Engineer: The target is a YraN family protein from Alphaproteobacteria: MARWIWWIMGVMHLICHRIYVRHVKTLSLNRMHSSTSYSKGLFAEFLARMYLRMHGCRIIKSRYITGRNTNRAEIDIIARYKDTLIFIEVKRRNNLQCAWDAITPTQAVRLRRAAETYIITHNWRGDARFDAIMVCGWKIHWIKNAI

The starting minibinder is: QRRFRLSRAQRRLARAFMQHVAEHPEAFGLDEDDQRDFEYFRRRFLRADDDGDGGDEDLDQALALMLTYLSLAYAAAAAR

Structure prediction before any mutation:
Amino acid sequence: MARWIWWIMGVMHLICHRIYVRHVKTLSLNRMHSSTSYSKGLFAEFLARMYLRMHGCRIIKSRYITGRNTNRAEIDIIARYKDTLIFIEVKRRNNLQCAWDAITPTQAVRLRRAAETYIITHNWRGDARFDAIMVCGWKIHWIKNAI
Amino acid sequence: QRRFRLSRAQRRLARAFMQHVAEHPEAFGLDEDDQRDFEYFRRRFLRADDDGDGGDEDLDQALALMLTYLSLAYAAAAAR
């Protein structure tokens, strides 16, 4: 919890200190322009990509979209771990009870269709699976074989 | 209920770290989508910090979480 954050901030301190000492440049030159609200969905997807990288995955594609109109399908993240291609749906939940019931049968059909398109188009011959990542407060839950 | 807050020194370091990431995104394994999202969040943080809203606990927690995972992803990707 708070202790592991202090540990991580210590590592960041070492990295940032080295950069600061090496480049005595004006870091305050960047300023904020127009006000924009955070998109909680965008933040969850960004965190999920970083989380996957931390666990040794390579991110192949974000927001892979295929098809049009009623045939449109989307995969939030396509990642690779060794010889396994992982198609990932990212979900964000508000709070203390992280109920997993987000993938509907209709969405599952669309996910499978998009994944098949990617596999055929890129001639993927390895293993493939469908995972979900749920971002809930401070915690990230990686649910393997979610479909 | 105790919540996380960043000190002024930690904020200065966070600003420096985010600037370095923005200047060398490929060194952190950031693709085009990551770079766009990171810049969006970086600008949000800088705006709040400049406006004196730096006491927002939710913003501090989100920033700490983002920097934590960026640092760990960097360490994992920088297999030297």

Analyst: All structures and binding outcomes here are computed predictions, not measurements.

Engineer: The first trial changes the binder's R to E at position 47, in helix 2, and A to G at 76, in helix 3. What happens?

Analyst: Predicted binding is reduced, so the starting design remains the current lead. Neither R47 nor E47 holds a target contact. A76 rests against the target's M54, whereas G76 loses that contact, and the pose shifts. Glycine removes a methyl group and can loosen a helix, which may contribute.

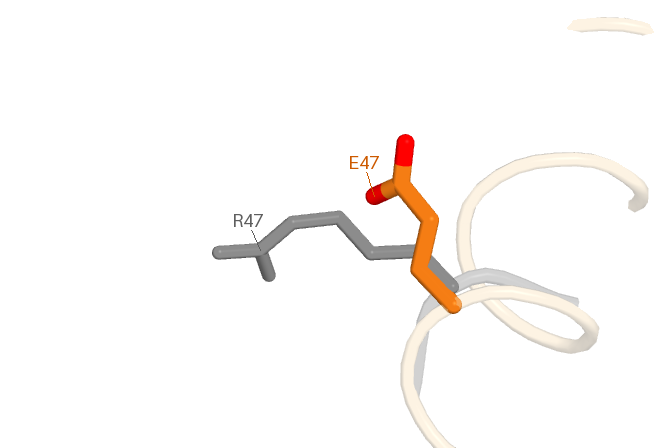
R to E at position 47, with no target residue near enough to draw; close-ups show old side chains in gray, new ones in orange and target residues in blue. These views use one predicted model apiece and draw its polar contacts as dashes; the text follows the consensus of the predictions, so the two can differ.

Engineer: What about L to D at position 46, in helix 2, with A to S at 64, in helix 3?

Analyst: This pair reduces predicted binding and is dropped. Position 46 has no lasting target contact either way. A64 grazes the target's W138, while S64 meets its I19 in a shifted pose, and the binder's F38 leaves the target's F46. Aspartate might disturb the binder's own packing, but neither substitution is isolated.

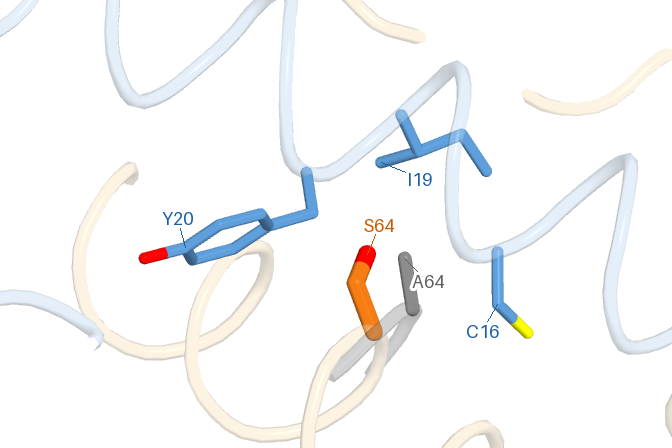
A to S at position 64, with target residues C16, I19 and Y20.

Engineer: And A to R at position 27, in a binder loop?

Analyst: Predicted binding is essentially unchanged, so alanine stays. A27 has no stable contact, and R27 only brushes the target's M1, apparently too little to matter.

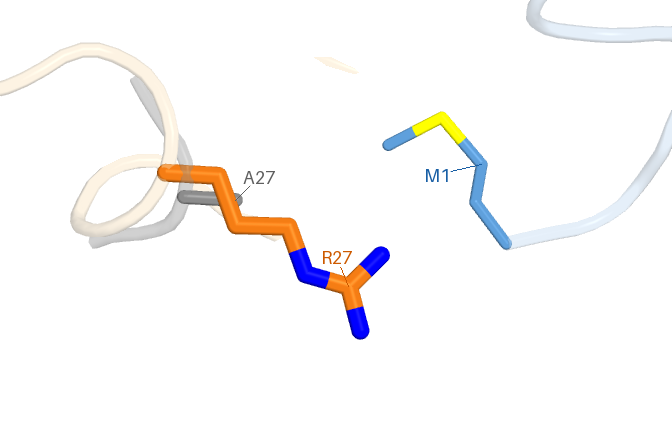
A to R at position 27, with the target's M1.

Engineer: Next is A to Q at position 62, in helix 3.

Analyst: Predicted binding is improved, and this becomes the current lead. Both side chains lie against the target's F43, but the longer glutamine may cover more of that ring. The binder's F4 also gains contact with the target's W138.

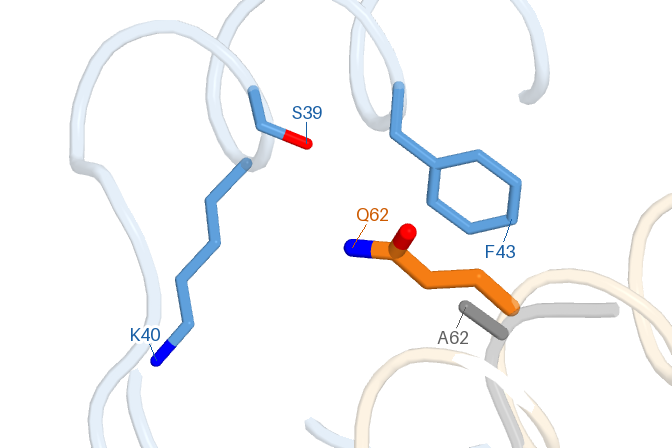
A to Q at position 62, with target residues S39, K40 and F43.

Engineer: How does D to E at position 37, in helix 2, fare with L to I at 65, in helix 3?

Analyst: Predicted binding is greatly reduced, and neither is kept. D37 forms salt bridges with the target's R49 and R63; the longer E37 retains only the R49 bridge. I65 touches the same target residues as leucine: F43, L47 and W138. The lost bridge is a possible cause, though the pairing leaves that open.

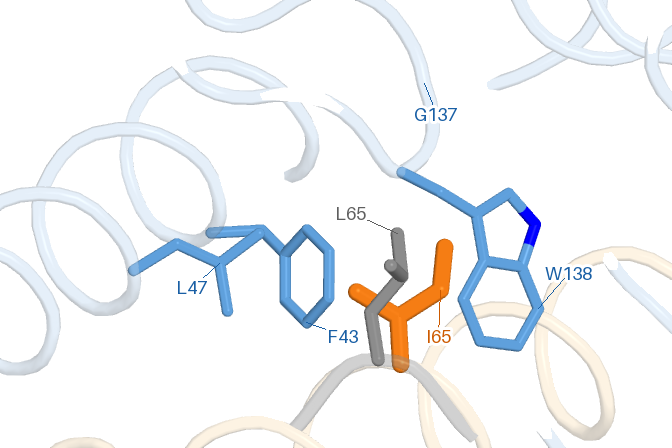
L to I at position 65, with target residues F43, L47, G137 and W138.

Engineer: What does R to T at position 2, in the binder's opening loop, do?

Analyst: It leaves predicted binding about the same and is not adopted. R2 sits near the target's similarly charged R22, while T2 skims its H23 and L27. Any repulsion relieved at this chain end seems minor.

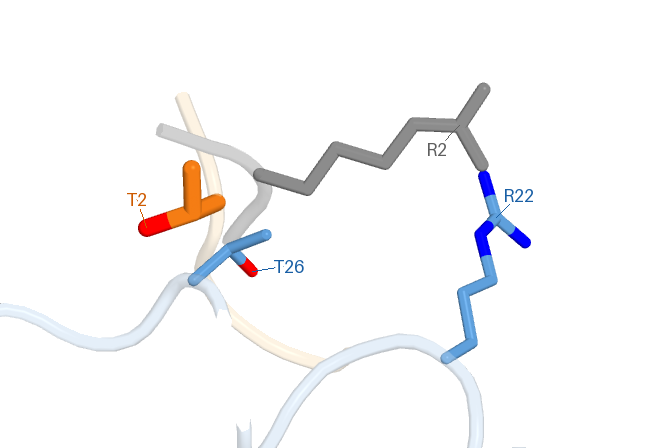
R to T at position 2, with target residues R22 and T26.

Engineer: Now take D to E at position 33, in helix 2, and L to A at 70, in helix 3.

Analyst: Predicted binding is sharply reduced, and the pair is discarded. In the current lead, D33 lightly contacts the target's R49 and S62, and L70 its F46 and M50. The variant has no reliable pose, so its contacts cannot be read. Shortening leucine could leave a hydrophobic gap, but that is conjecture.

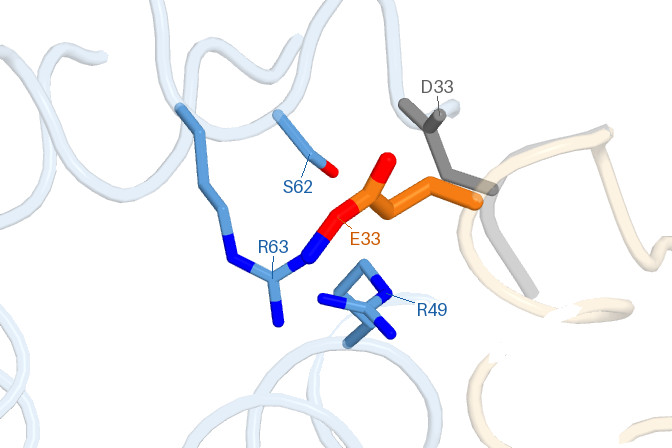
D to E at position 33, with target residues R49, S62 and R63.

Engineer: What follows from F to Y at loop position 28 and T to I at 68, in helix 3?

Analyst: Together they improve predicted binding, and both enter the current lead. Y28 reaches the target's M9, where F28 has no settled contact. T68 touches the target's C16, and I68 adds its I19 and Y20. Replacing a hydroxyl with hydrocarbon plausibly suits this nonpolar helix face, although either substitution could be responsible.

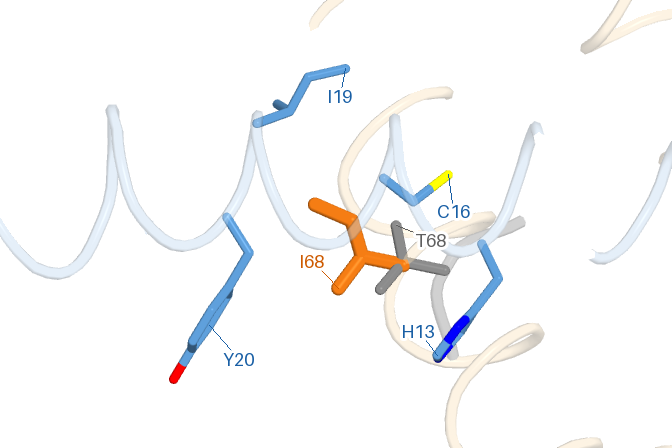
T to I at position 68, with target residues H13, C16, I19 and Y20.

Engineer: Suppose L goes to A at position 13, in helix 1, and Y returns to F at 28.

Analyst: There is no clear change in predicted binding, so L13 and Y28 stay. L13 leans on the target's I8, while A13 just reaches its M12 and I15. F28 keeps the contact with the target's M9, suggesting that the tyrosine hydroxyl is dispensable.

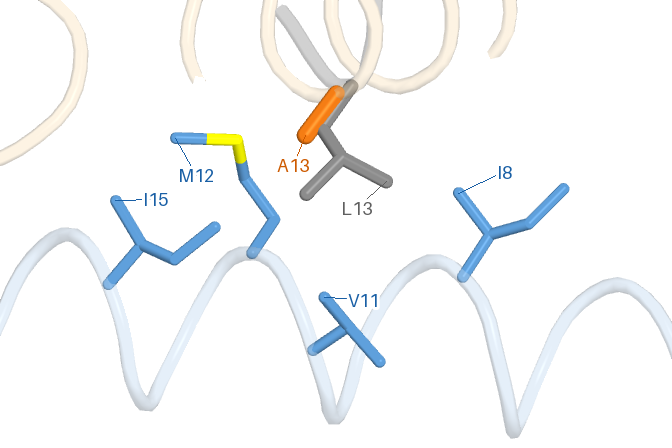
L to A at position 13, with target residues I8, V11, M12 and I15.

Engineer: What about Q to E at position 10, in helix 1, with L to I at 65?

Analyst: Predicted binding is improved, making this the current lead. Q10 lies against the target's I15, whereas the negatively charged E10 forms a salt bridge with its R18. The pose shifts, bringing the binder's F4 against the target's R18 and R22, and the binder's R5 into a backbone hydrogen bond with R18. I65 again preserves leucine's contacts. It now appears in both a gain and a loss, so the accompanying substitutions may explain the difference.

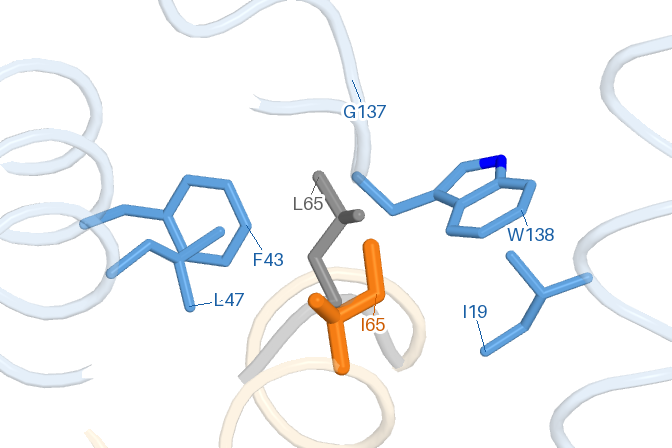
L to I at position 65, with target residues I19, F43, L47, G137 and W138.

Engineer: And L to F at position 13?

Analyst: Predicted binding holds roughly level, and leucine remains. L13 now contacts the target's W7 and V11; F13 instead meets its M12, I15, C16 and I19. The pose moves and the binder's F4 loses its R18, I19 and R22 contacts, so gains and losses may cancel.

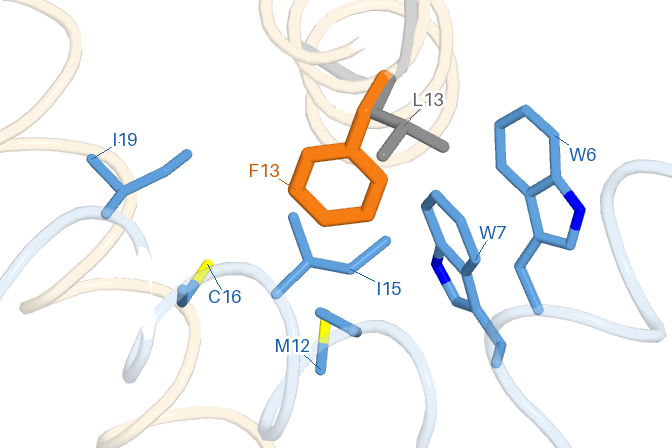
L to F at position 13, with target residues W6, W7, M12, I15, C16 and I19.

Engineer: How about L to M at position 72, in helix 3?

Analyst: The current lead stands, with predicted binding effectively unchanged. Flexible methionine settles against the target's M54, which leucine only grazes, but the binder's D58 loses a hydrogen bond to the target's S35.

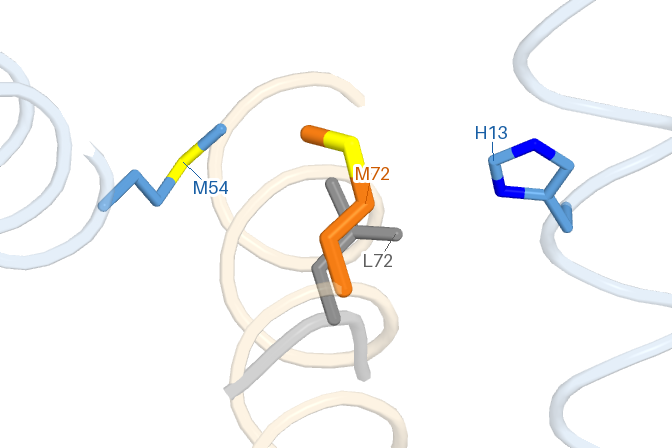
L to M at position 72, with target residues H13 and M54.

Engineer: Next come F to A at position 17, in helix 1, and D to E at 58, in helix 3.

Analyst: Predicted binding is about unchanged, and neither carries forward. F17 covers the target's I8 and M12, while A17 scarcely reaches M12. D58 hydrogen bonds to the target's S34 and S35; E58 bonds to S35 and extends to M32 and H33. That reach might offset the lost ring, or both effects may be small.

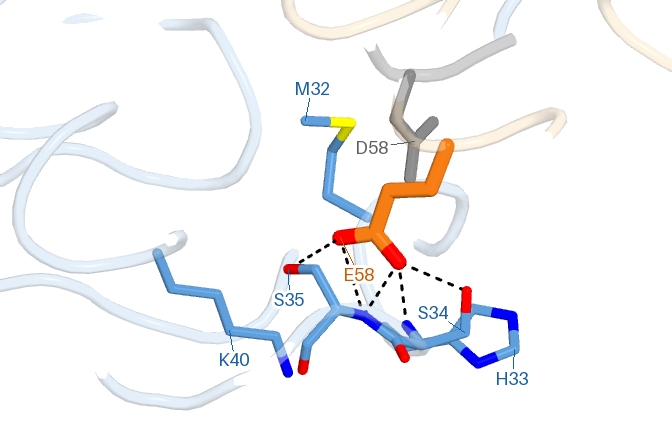
D to E at position 58, with target residues M32, H33, S34, S35 and K40.

Engineer: What if A to R at position 27 joins Q to R at 61, in helix 3?

Analyst: Again predicted binding hardly moves, so the current lead stays. Position 27 holds no contact either way. Q61 brushes the target's R22 and H23, while R61 rests on its I19. The binder's F4 and R5 lose their hold on the target's R18, perhaps offsetting any benefit.

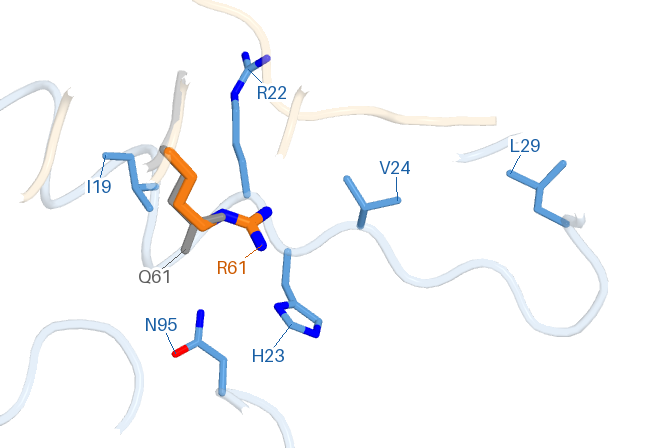
Q to R at position 61, with target residues I19, R22, H23, V24, L29 and N95.

Engineer: And D to E at position 58 together with Q to R at 61?

Analyst: With predicted binding much the same, this pair is also set aside. E58 trades hydrogen bonds to the target's S34 and S35 for contact with its M32, while R61 hydrogen bonds to its H23. Both long side chains find different partners between trials, suggesting neither has a fixed niche.

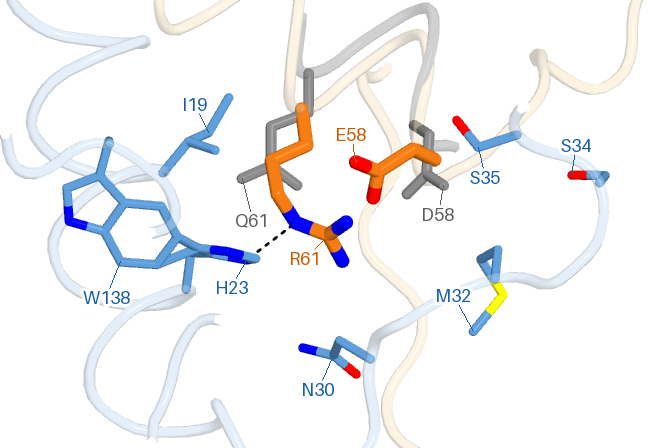
D to E at position 58 and Q to R at 61, with target residues I19, H23, N30, M32, S34, S35 and W138.

Engineer: What about E to L at position 10 and D to I at 37?

Analyst: Predicted binding is essentially unchanged, and the current lead is retained. L10 exchanges the salt bridge to the target's R18 for contact with its I15. I37 gives up bridges to the target's R49 and R63 but lies against its L42, E45 and F46, while the binder's D31 picks up R49. Nonpolar contact apparently can compensate, so losing the R63 bridge may not fully explain the earlier drop with E37.

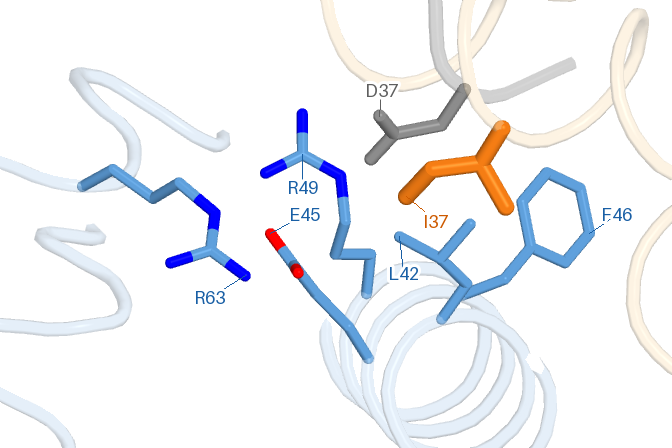
D to I at position 37, with target residues L42, E45, F46, R49 and R63.

Engineer: Which design is best overall?

Analyst: The current lead, carrying E10, Y28, Q62, I65 and I68. Its predicted binding is greatly improved over the start, and its modelled interface is confident: QRRFRLSRAERRLARAFMQHVAEHPEAYGLDEDDQRDFEYFRRRFLRADDDGDGGDEDLDQQLAIMLIYLSLAYAAAAAR

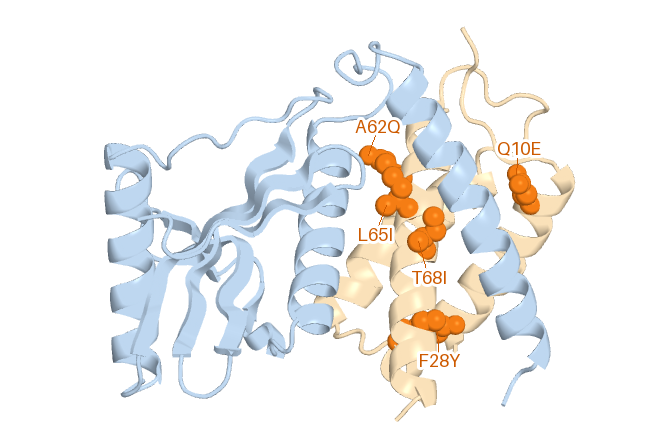
The final complex, with the target pale blue, the binder pale orange and side chains that differ from the start as orange spheres.

Engineer: What does this target want from a binder?

Analyst: The predictions favor a hydrophobic center with acidic edges. The binder's F38, F41, I65, M66, Y69 and L70 cover the target's patch around F43, F46, L47, M50 and W138, with glutamine preferred over alanine at binder position 62. Nonpolar L13, F17, L67 and I68 meet the target's helix around M12, although positions 13 and 17 seem tolerant.

At the edges, the binder's D31, D34 and D37 pair with the target's R49, R53 and R63, while E10 and E57 pair with its R18 and R22. Positions 10 and 37 also accept hydrophobic side chains when changed together.

The predictions disfavor lengthening D33 while shrinking L70, E37 alongside I65, and the pairs placing aspartate at 46 or glycine at 76 in the binder's helices. Each warning applies to a combination, since none of these substitutions is tested alone.